User: What surface does this nanobody cover on its target, an acyl-CoA thioesterase from a Gemmatimonadaceae bacterium?

Target: MRYAETDQMGVVYHANYLVWCEIGRTDFIRELGTPYAELEKENIALAVVDAKLRFHGAARYDDLIRVTTSLKEVRSRMITFDYLIEHAETGSRFVSASTTLASINRDSKPVSLPADLRRKLENALT

Starting nanobody: QVQLVETGGGLVQPGGSLRLSCTASGFTFSSYIMTWYRQAPGKQRELVAVIAALGNVTNYTDSVRGRFTISRDNTKNMVYLQMNSLKPEDTAVYYCNVYWLDSWGQGTQVTVSS

The two are predicted to dock like this:
């Protein structure tokens, strides 16, 4: 399993855990070399179809947030990420999360992940 | 191609209100978080507000909290910023954006002046 960290600094992001997850997975995929802009040129989006959150503590308005994103699973049309959301300075845990994304086209119909992206994700699992 | 077109700016007096609109095309709008940024002359572009894909979660920078409201209409591919109790320090060009996009629209000018 491979992971990546994203430091999120911004007054508008505290306490919105799903926003932090989206930032984390977007940066993860960009670092593999497939920016979301390239997926949209191919009429492919990654839509959340399932999410699980476990709350450990509350983030405050001015907390600095660290999001650690780990790739859990890749299928032909789905990707599952795990997330750990912590105070960036103290290491206090706020949320553990998991999301499953489905690959869809602009008509919201399931489509296979682009082969290049799937290969990069599968390589990141090893 | 992704296009983001901002409208609704103008000249208003302090204490006034404006409603900004952003029309989005060329991507799957309903799947992404949308944001408003602003840039005052001589300053860096700063985040103003954010809204989750379903519209059910919002957040704001402290200087606008309680005065500005972000909203979206996924059936029209639009995001809005209702700006109330405007102050001279809100004068800026306002831009909407999606987190992963590296380019910007032209923005819409908001000027708050007596």
């Amino acid at each position: 399993m491979r992971y990546a960290e994203t430091d999120q600094m911004g007054v508008v992001y505290h306490a919105n855990y799903l926003v932090w997850c989206e930032i984390g997975r977007t940066d993860f995929i960009r670092e593999l070399g497939t920016p979301y802009a390239e997926l949209e040129k191919e009429n492919i989006a990654l839509a959340v179809v399932d999410a699980k959150l476990r709350f450990h503590g509350a983030a405050r308005y001015d907390d600095l947030i660290r999001v650690t994103t780990s790739l859990k699973e890749v299928r032909s049309r789905m990707i599952t990420f795990d997330y750990l959301i912590e105070h960036a300075e103290t290491g206090s845990r706020f949320v553990s999360a998991s999301t499953t994304l489905a690959s869809i086209n602009r008509d919201s119909k399931p489509v296979s992940l682009p082969a290049d992206l799937r290969r990069k994700l599968e390589n990141a699992l090893t | 191609q992704v296009q983001l077109v901002e409208t609704g700016g103008g000249l208003v007096q302090p204490g006034g209100s404006l409603r900004l609109s952003c029309t989005a095309s060329g991507f799957t709008f309903s799947s992404y978080i949308m944001t408003w940024y602003r840039q005052a002359p001589g300053k860096q572009r700063e985040l103003v507000a954010v809204i989750a894909a379903l519209g059910n979660v919002t957040n704001y920078t402290d200087s606008v909290r309680g005065r500005f409201t972000i909203s979206r209409d996924n059936t029209k591919n639009m995001v809005y910023l209702q700006m109330n109790s405007l102050k001279p320090e809100d004068t800026a060009v306002y831009y909407c954006n999606v987190y992963w996009l590296d380019s910007w629209g032209q923005g819409t000018q908001v000027t708050v002046s007596s």

Model: It covers a largely helical face, including target V19, E22, I23, T26, Y36 and E40, and reaches a strand at A45 and loops at Y61 and R106. Numbering runs sequentially along each chain, not by an antibody scheme. All structures and binding effects here are computed, not measured. Each mutant is built on and compared with the baseline, the best design so far.

User: What do Y32G and G55Y do?

Model: Binder Y32, in CDR1, rests against target Y36 and E40 and hydrogen-bonds to E40, while G55 in CDR2 has no lasting contact. Predicted binding is weaker, and no reliable pose emerges. Losing the tyrosine's ring and hydroxyl is a likely cause, though G55Y may contribute.

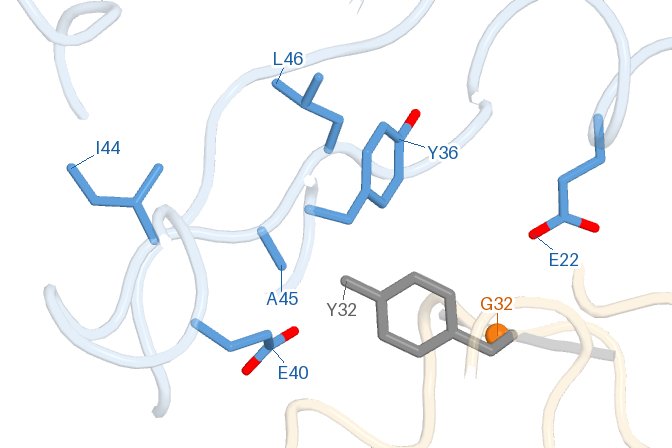
Y32G near target Y36 and E40, with the old side chain gray, the new one orange and target residues blue. Dashes in these pictures mark polar contacts in a single prediction; the discussion ignores those that don't recur across predictions.

User: How about Y32D, V57L and W100G?

Model: Besides Y32, this replaces V57, which touches target N16, and CDR3's W100, which lies across target T26, Y36, A37 and E40. The combination is expected to hurt. Its placement is uncertain, but removing both aromatic rings probably strips away much of the packing.

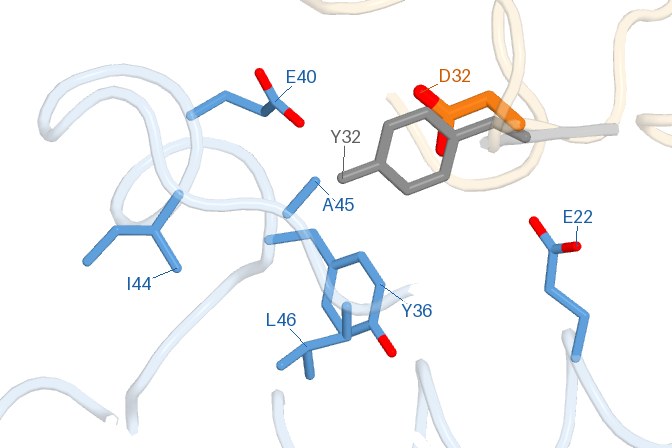
Y32D, overlaid on the earlier pose, beside target Y36 and E40.

User: And S31H with N59W?

Model: Binder S31 only grazes target E22, A45, A47 and I104, and binder N59 brushes target V11. The calculation disfavors this mutant, so the starting design remains the baseline. Either larger ring might crowd the interface, but there is no dependable pose to show it.

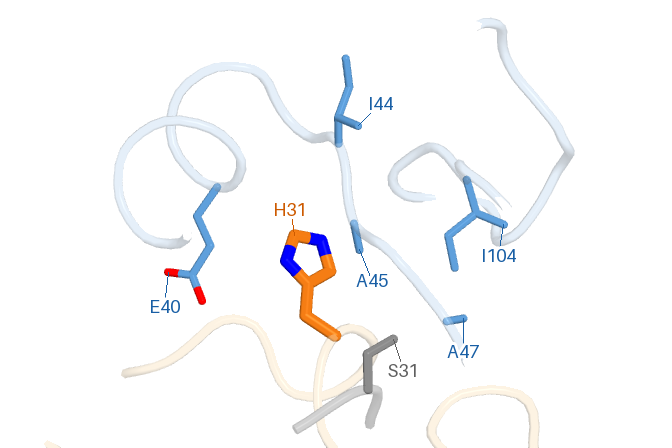
S31H near target A45, A47 and I104.

User: What happens with S31I, L54S and V57E?

Model: S31 has those glancing contacts, L54 has no steady partner, and V57 meets target N16. Predicted binding is much stronger, and this becomes the baseline. I31 now sits against target A47, S54 still has no partner, and E57 only skims target A15 and N16. Nonpolar packing between isoleucine and alanine plausibly explains the gain, although that substitution is not isolated.

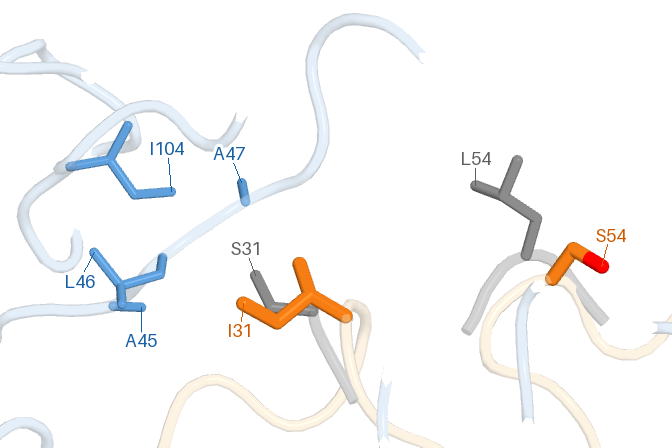
S31I and L54S, shown with target A45, L46, A47 and I104.

User: What about F27E and I31P?

Model: In CDR1, F27 leans on target E40 and I31 on target A47. The pair is predicted to be severely damaging. No trustworthy pose results. Glutamate may be repelled by target E40, and proline may distort the loop.

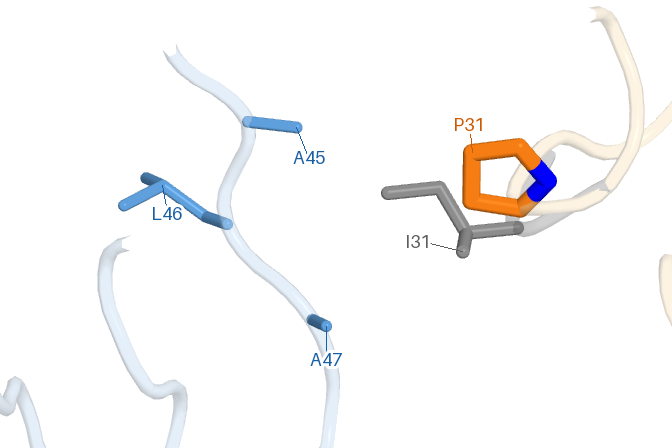
I31P, superimposed on the earlier pose, near target A45, L46 and A47.

User: How does I31E fare with Y99R?

Model: I31 contacts target A47, while Y99 in CDR3 lies against target I23 and T26 and hydrogen-bonds to target D27. The modelled interaction gets far weaker, with no settled pose. Both substitutions bring charge to partly nonpolar sites, which may cost more than any attraction between arginine and target D27 repays.

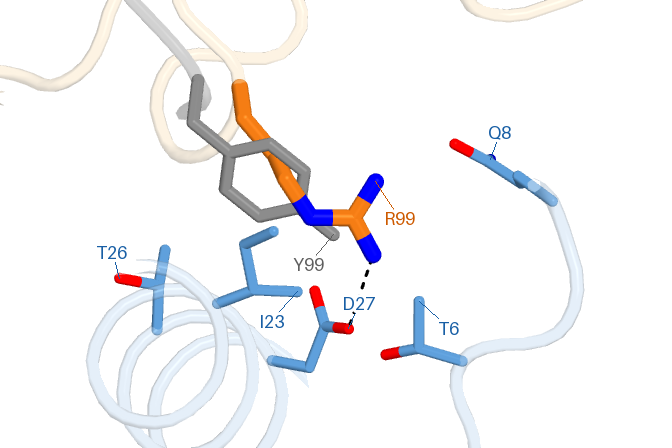
Y99R beside target I23, T26 and D27.

User: And Y32W with E57Q?

Model: Y32 engages target Y36 and E40, whereas E57 hardly reaches target A15 and N16. This mutant is strongly disfavored and cannot be placed reliably. Tryptophan is aromatic but bulkier and lacks the hydroxyl, so it may fit the tyrosine's site poorly. The share due to E57Q is unknown.

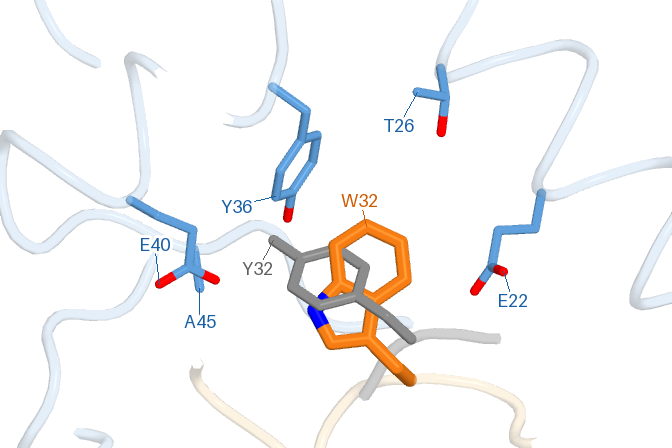
Y32W near target T26, Y36 and E40.

User: What do Y99I and D102Y bring?

Model: Y99 touches target I23, T26 and D27, and binder D102 has no consistent contact. These substitutions are expected to hurt badly. The pose is uncertain, so lost ring packing at binder position 99 and a reshaped CDR3 are only possibilities.

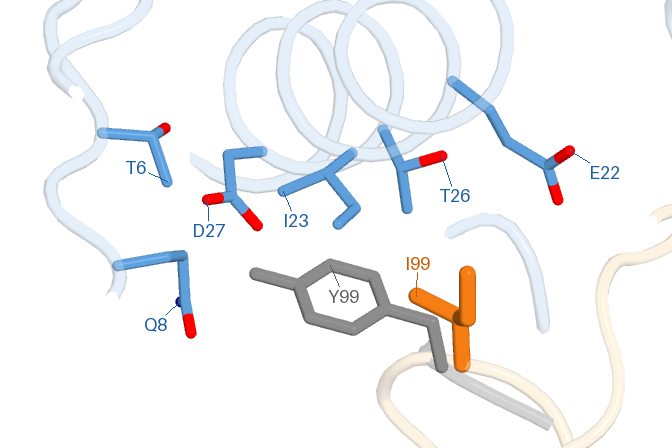
Y99I, placed on the earlier pose, with target I23, T26 and D27.

User: Suppose F27T is paired with Y99F?

Model: F27 rests on target E40, and Y99 supplies the hydrogen bond to target D27. Predicted binding is much weaker, leaving the baseline unchanged. There is no convincing pose. Threonine gives up a ring and phenylalanine a hydroxyl, and this mutant alone cannot tell which loss matters.

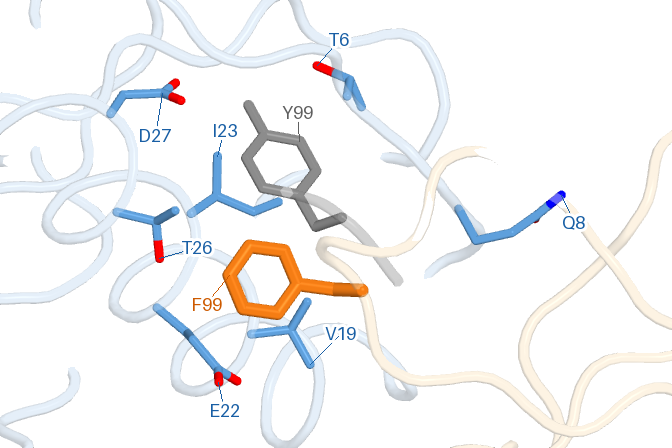
Y99F among target V19, I23, T26 and D27.

User: And I33Y with Y99F?

Model: Binder I33 touches target V19 and E22, hydrogen-bonding to E22 through its backbone, and Y99 sits by target I23, T26 and D27. This pair is predicted to be advantageous and is carried forward.

Y33 reaches target L18 as well as V19 and E22 but loses the backbone bond. F99 settles against target V19 and I23 without the D27 bond, and a hydrogen bond from binder D62 to target Y61 also disappears. Better nonpolar packing may outweigh those losses. Since F99 can be accommodated, F27T looks the likelier culprit in the previous mutant.

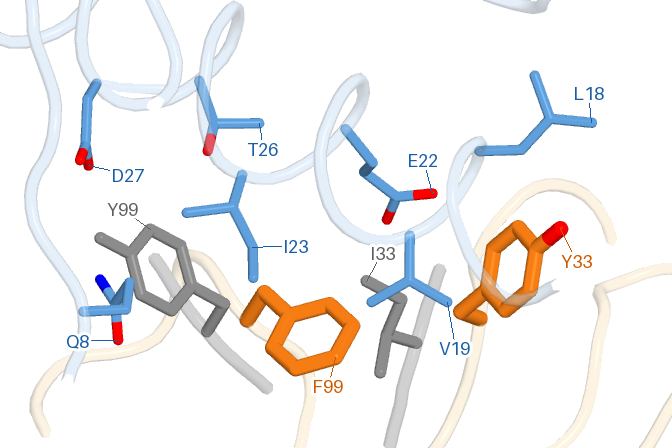
Y99F and I33Y with target L18, V19, E22 and I23.

User: What follows from Y33T and M34R?

Model: Y33 covers target L18, V19 and E22, while binder M34 has no stable target contact. The modelled interaction gets weaker.

T33 keeps target V19 and hydrogen-bonds to target E22 through both backbone and side chain, while R34 finds no partner. Elsewhere, binder T28 loses its hydrogen bonds to target E40, binder Y32 loses its packing there, and binder D62 approaches the like-charged target D62. New contacts from binder F27 to target N43 and binder R65 to target Y61 apparently fail to compensate. Position 34 usually faces a nanobody's core, so arginine there could be displacing CDR1.

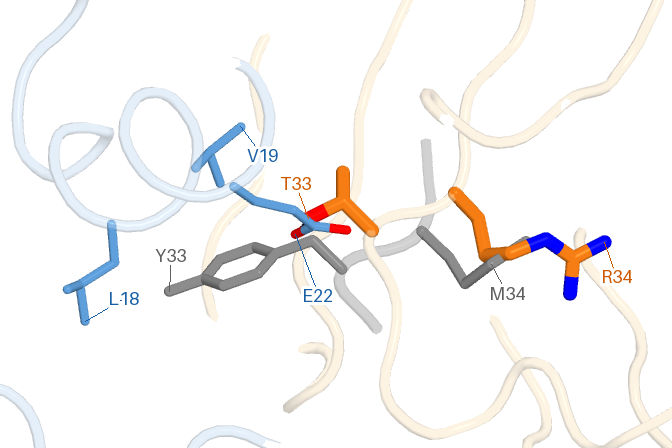
Y33T and M34R, shown with target L18, V19 and E22.

User: What about I31V, Y33I and N59S?

Model: I31 meets target A47, Y33 spans target L18, V19 and E22, and N59 now lies against target Y13. The calculation disfavors this set. V31 keeps its partner, and I33 keeps the tyrosine's partners while regaining the backbone bond to target E22. S59 merely brushes target A15 and N16. Smaller side chains may fill the interface less well, but the contacts single out no clear cause.

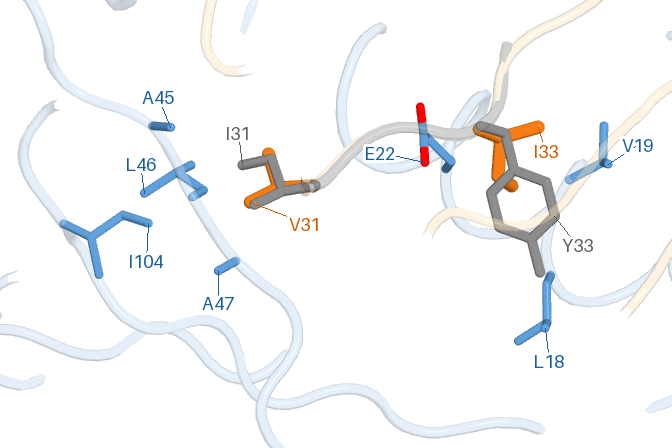
Y33I and I31V near target L18, V19, E22 and A47.

User: How do E57L and W100H turn out?

Model: E57 grazes target N16. W100 covers target T26, Y36, A37 and E40, with a backbone hydrogen bond to target R30. The mutant is predicted to be highly damaging.

L57 stays peripheral. H100 keeps the backbone bond but trades the tryptophan's packing for target I23. Binder F99 leaves target V19 and I23 for Y36 and E40, and binder T28 loses target A45. The smaller, more polar ring seems to let CDR3 rearrange, at a cost that a new salt bridge from binder D102 to target R30 does not cover.

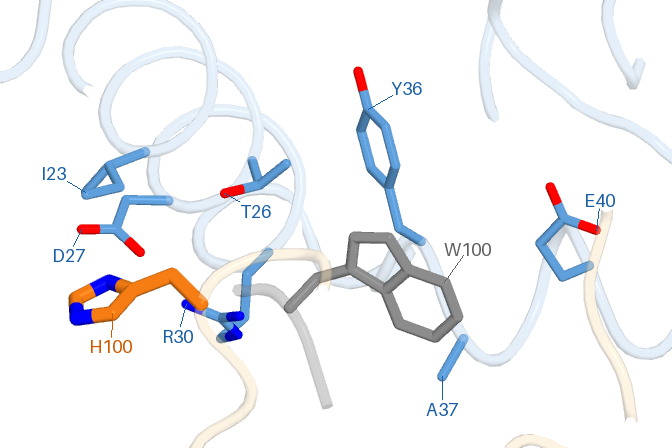
W100H among target I23, T26, R30, Y36 and E40.

User: And Y32P, Y33I and W100L together?

Model: Y32 and W100 both lean on target Y36 and E40, and Y33 on target L18, V19 and E22. Predicted binding is far weaker, so the baseline stands. No clear pose emerges. Losing the rings around target Y36 probably matters, and proline may also strain CDR1.

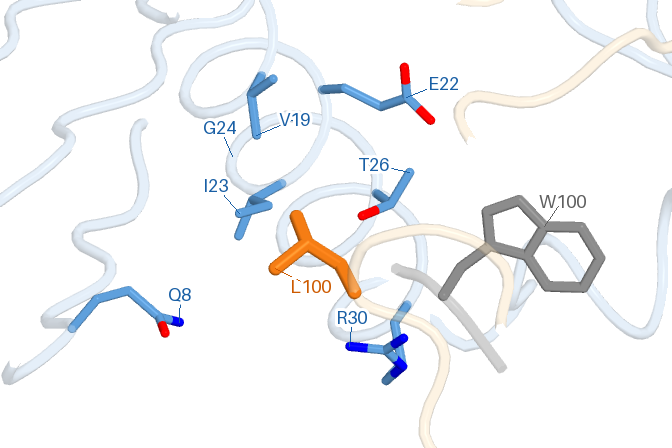
W100L, overlaid on the earlier pose, near target I23, T26 and R30.

User: What do Y33S and N59Y do?

Model: Y33 has that contact with target L18, V19 and E22, and N59 touches target Y13. The pair is expected to help and joins the baseline.

S33 gives up the packing but hydrogen-bonds to target E22 through backbone and side chain. Y59 rests against target Y61, while binder L47 loses contact with target V11. A hydroxyl suits a carboxylate, and paired tyrosines offer aromatic packing, so either could contribute. T33 makes the same bonds in a disfavored mutant, so those bonds do not guarantee a gain.

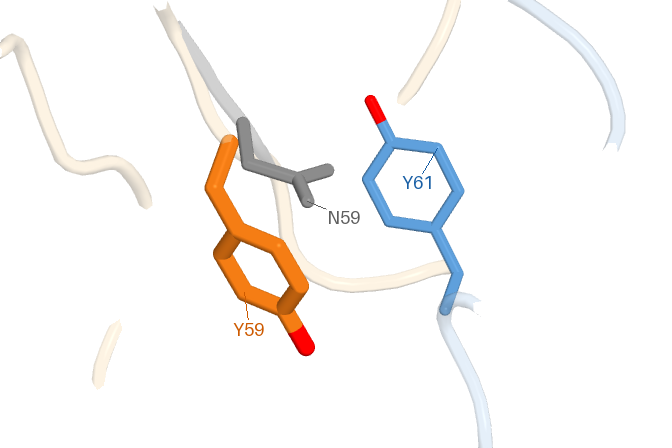
N59Y beside target Y61, with the old binder superimposed on the new pose.

User: How about Y32G, S33I and Y59N?

Model: Y32 contacts target Y36 and E40, S33 bonds to target E22, and Y59 meets target Y61. The calculation strongly disfavors this mutant, and its pose is unresolved. Binder I33 and N59 both occur in earlier designs with defined interfaces, so suspicion falls mostly on Y32G, though all three may contribute.

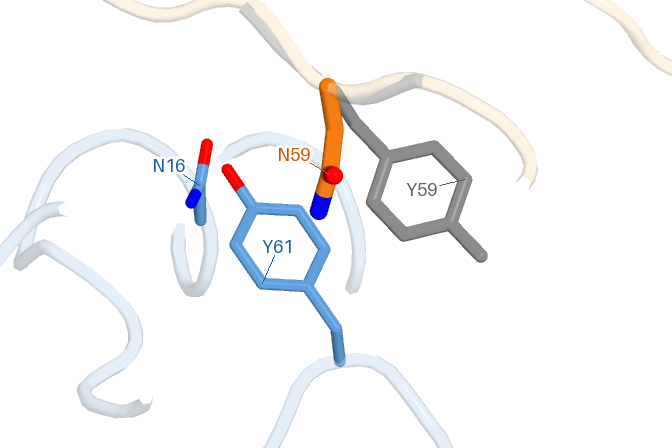
Y59N, placed on the earlier pose, near target N16 and Y61.

User: Which design comes out best overall?

Model: The one carrying S31I, I33S, L54S, V57E, N59Y and Y99F relative to the start. Its predicted binding is much stronger than the starting nanobody's, and its interface is modelled with confidence.

Final nanobody: QVQLVETGGGLVQPGGSLRLSCTASGFTFSIYSMTWYRQAPGKQRELVAVIAASGNETYYTDSVRGRFTISRDNTKNMVYLQMNSLKPEDTAVYYCNVFWLDSWGQGTQVTVSS

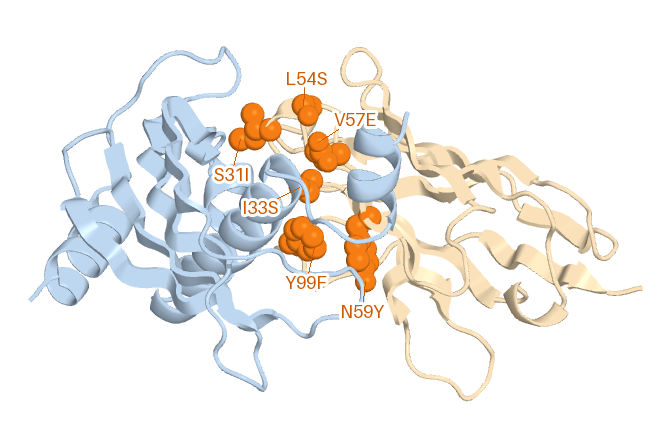
The whole final complex, with the target pale blue, the binder pale orange and side chains that differ from the start as orange spheres.

User: What does this target want from a binder?

Model: The predictions favor an aromatic center, with binder Y32 and W100 against target Y36 and E40, and binder F27 also on E40. Hydrogen bonds support it, from binder T28 and Y32 to target E40 and from binder G26 and T28 to target R106.

Around that center, they favor a nonpolar isoleucine at binder position 31 for target A47, phenylalanine at 99 for target V19 and I23, and serine at 33 for target E22 together with tyrosine at 59 for target Y61. Binder position 33 also accommodates side chains that pack, while 54 and 57 make little contact.

They disfavor mutants that replace binder F27, Y32 or W100, put charge at 31, 34 or 99, or add proline at 31 or 32. Because every mutant combines substitutions, these preferences for individual positions remain inferences.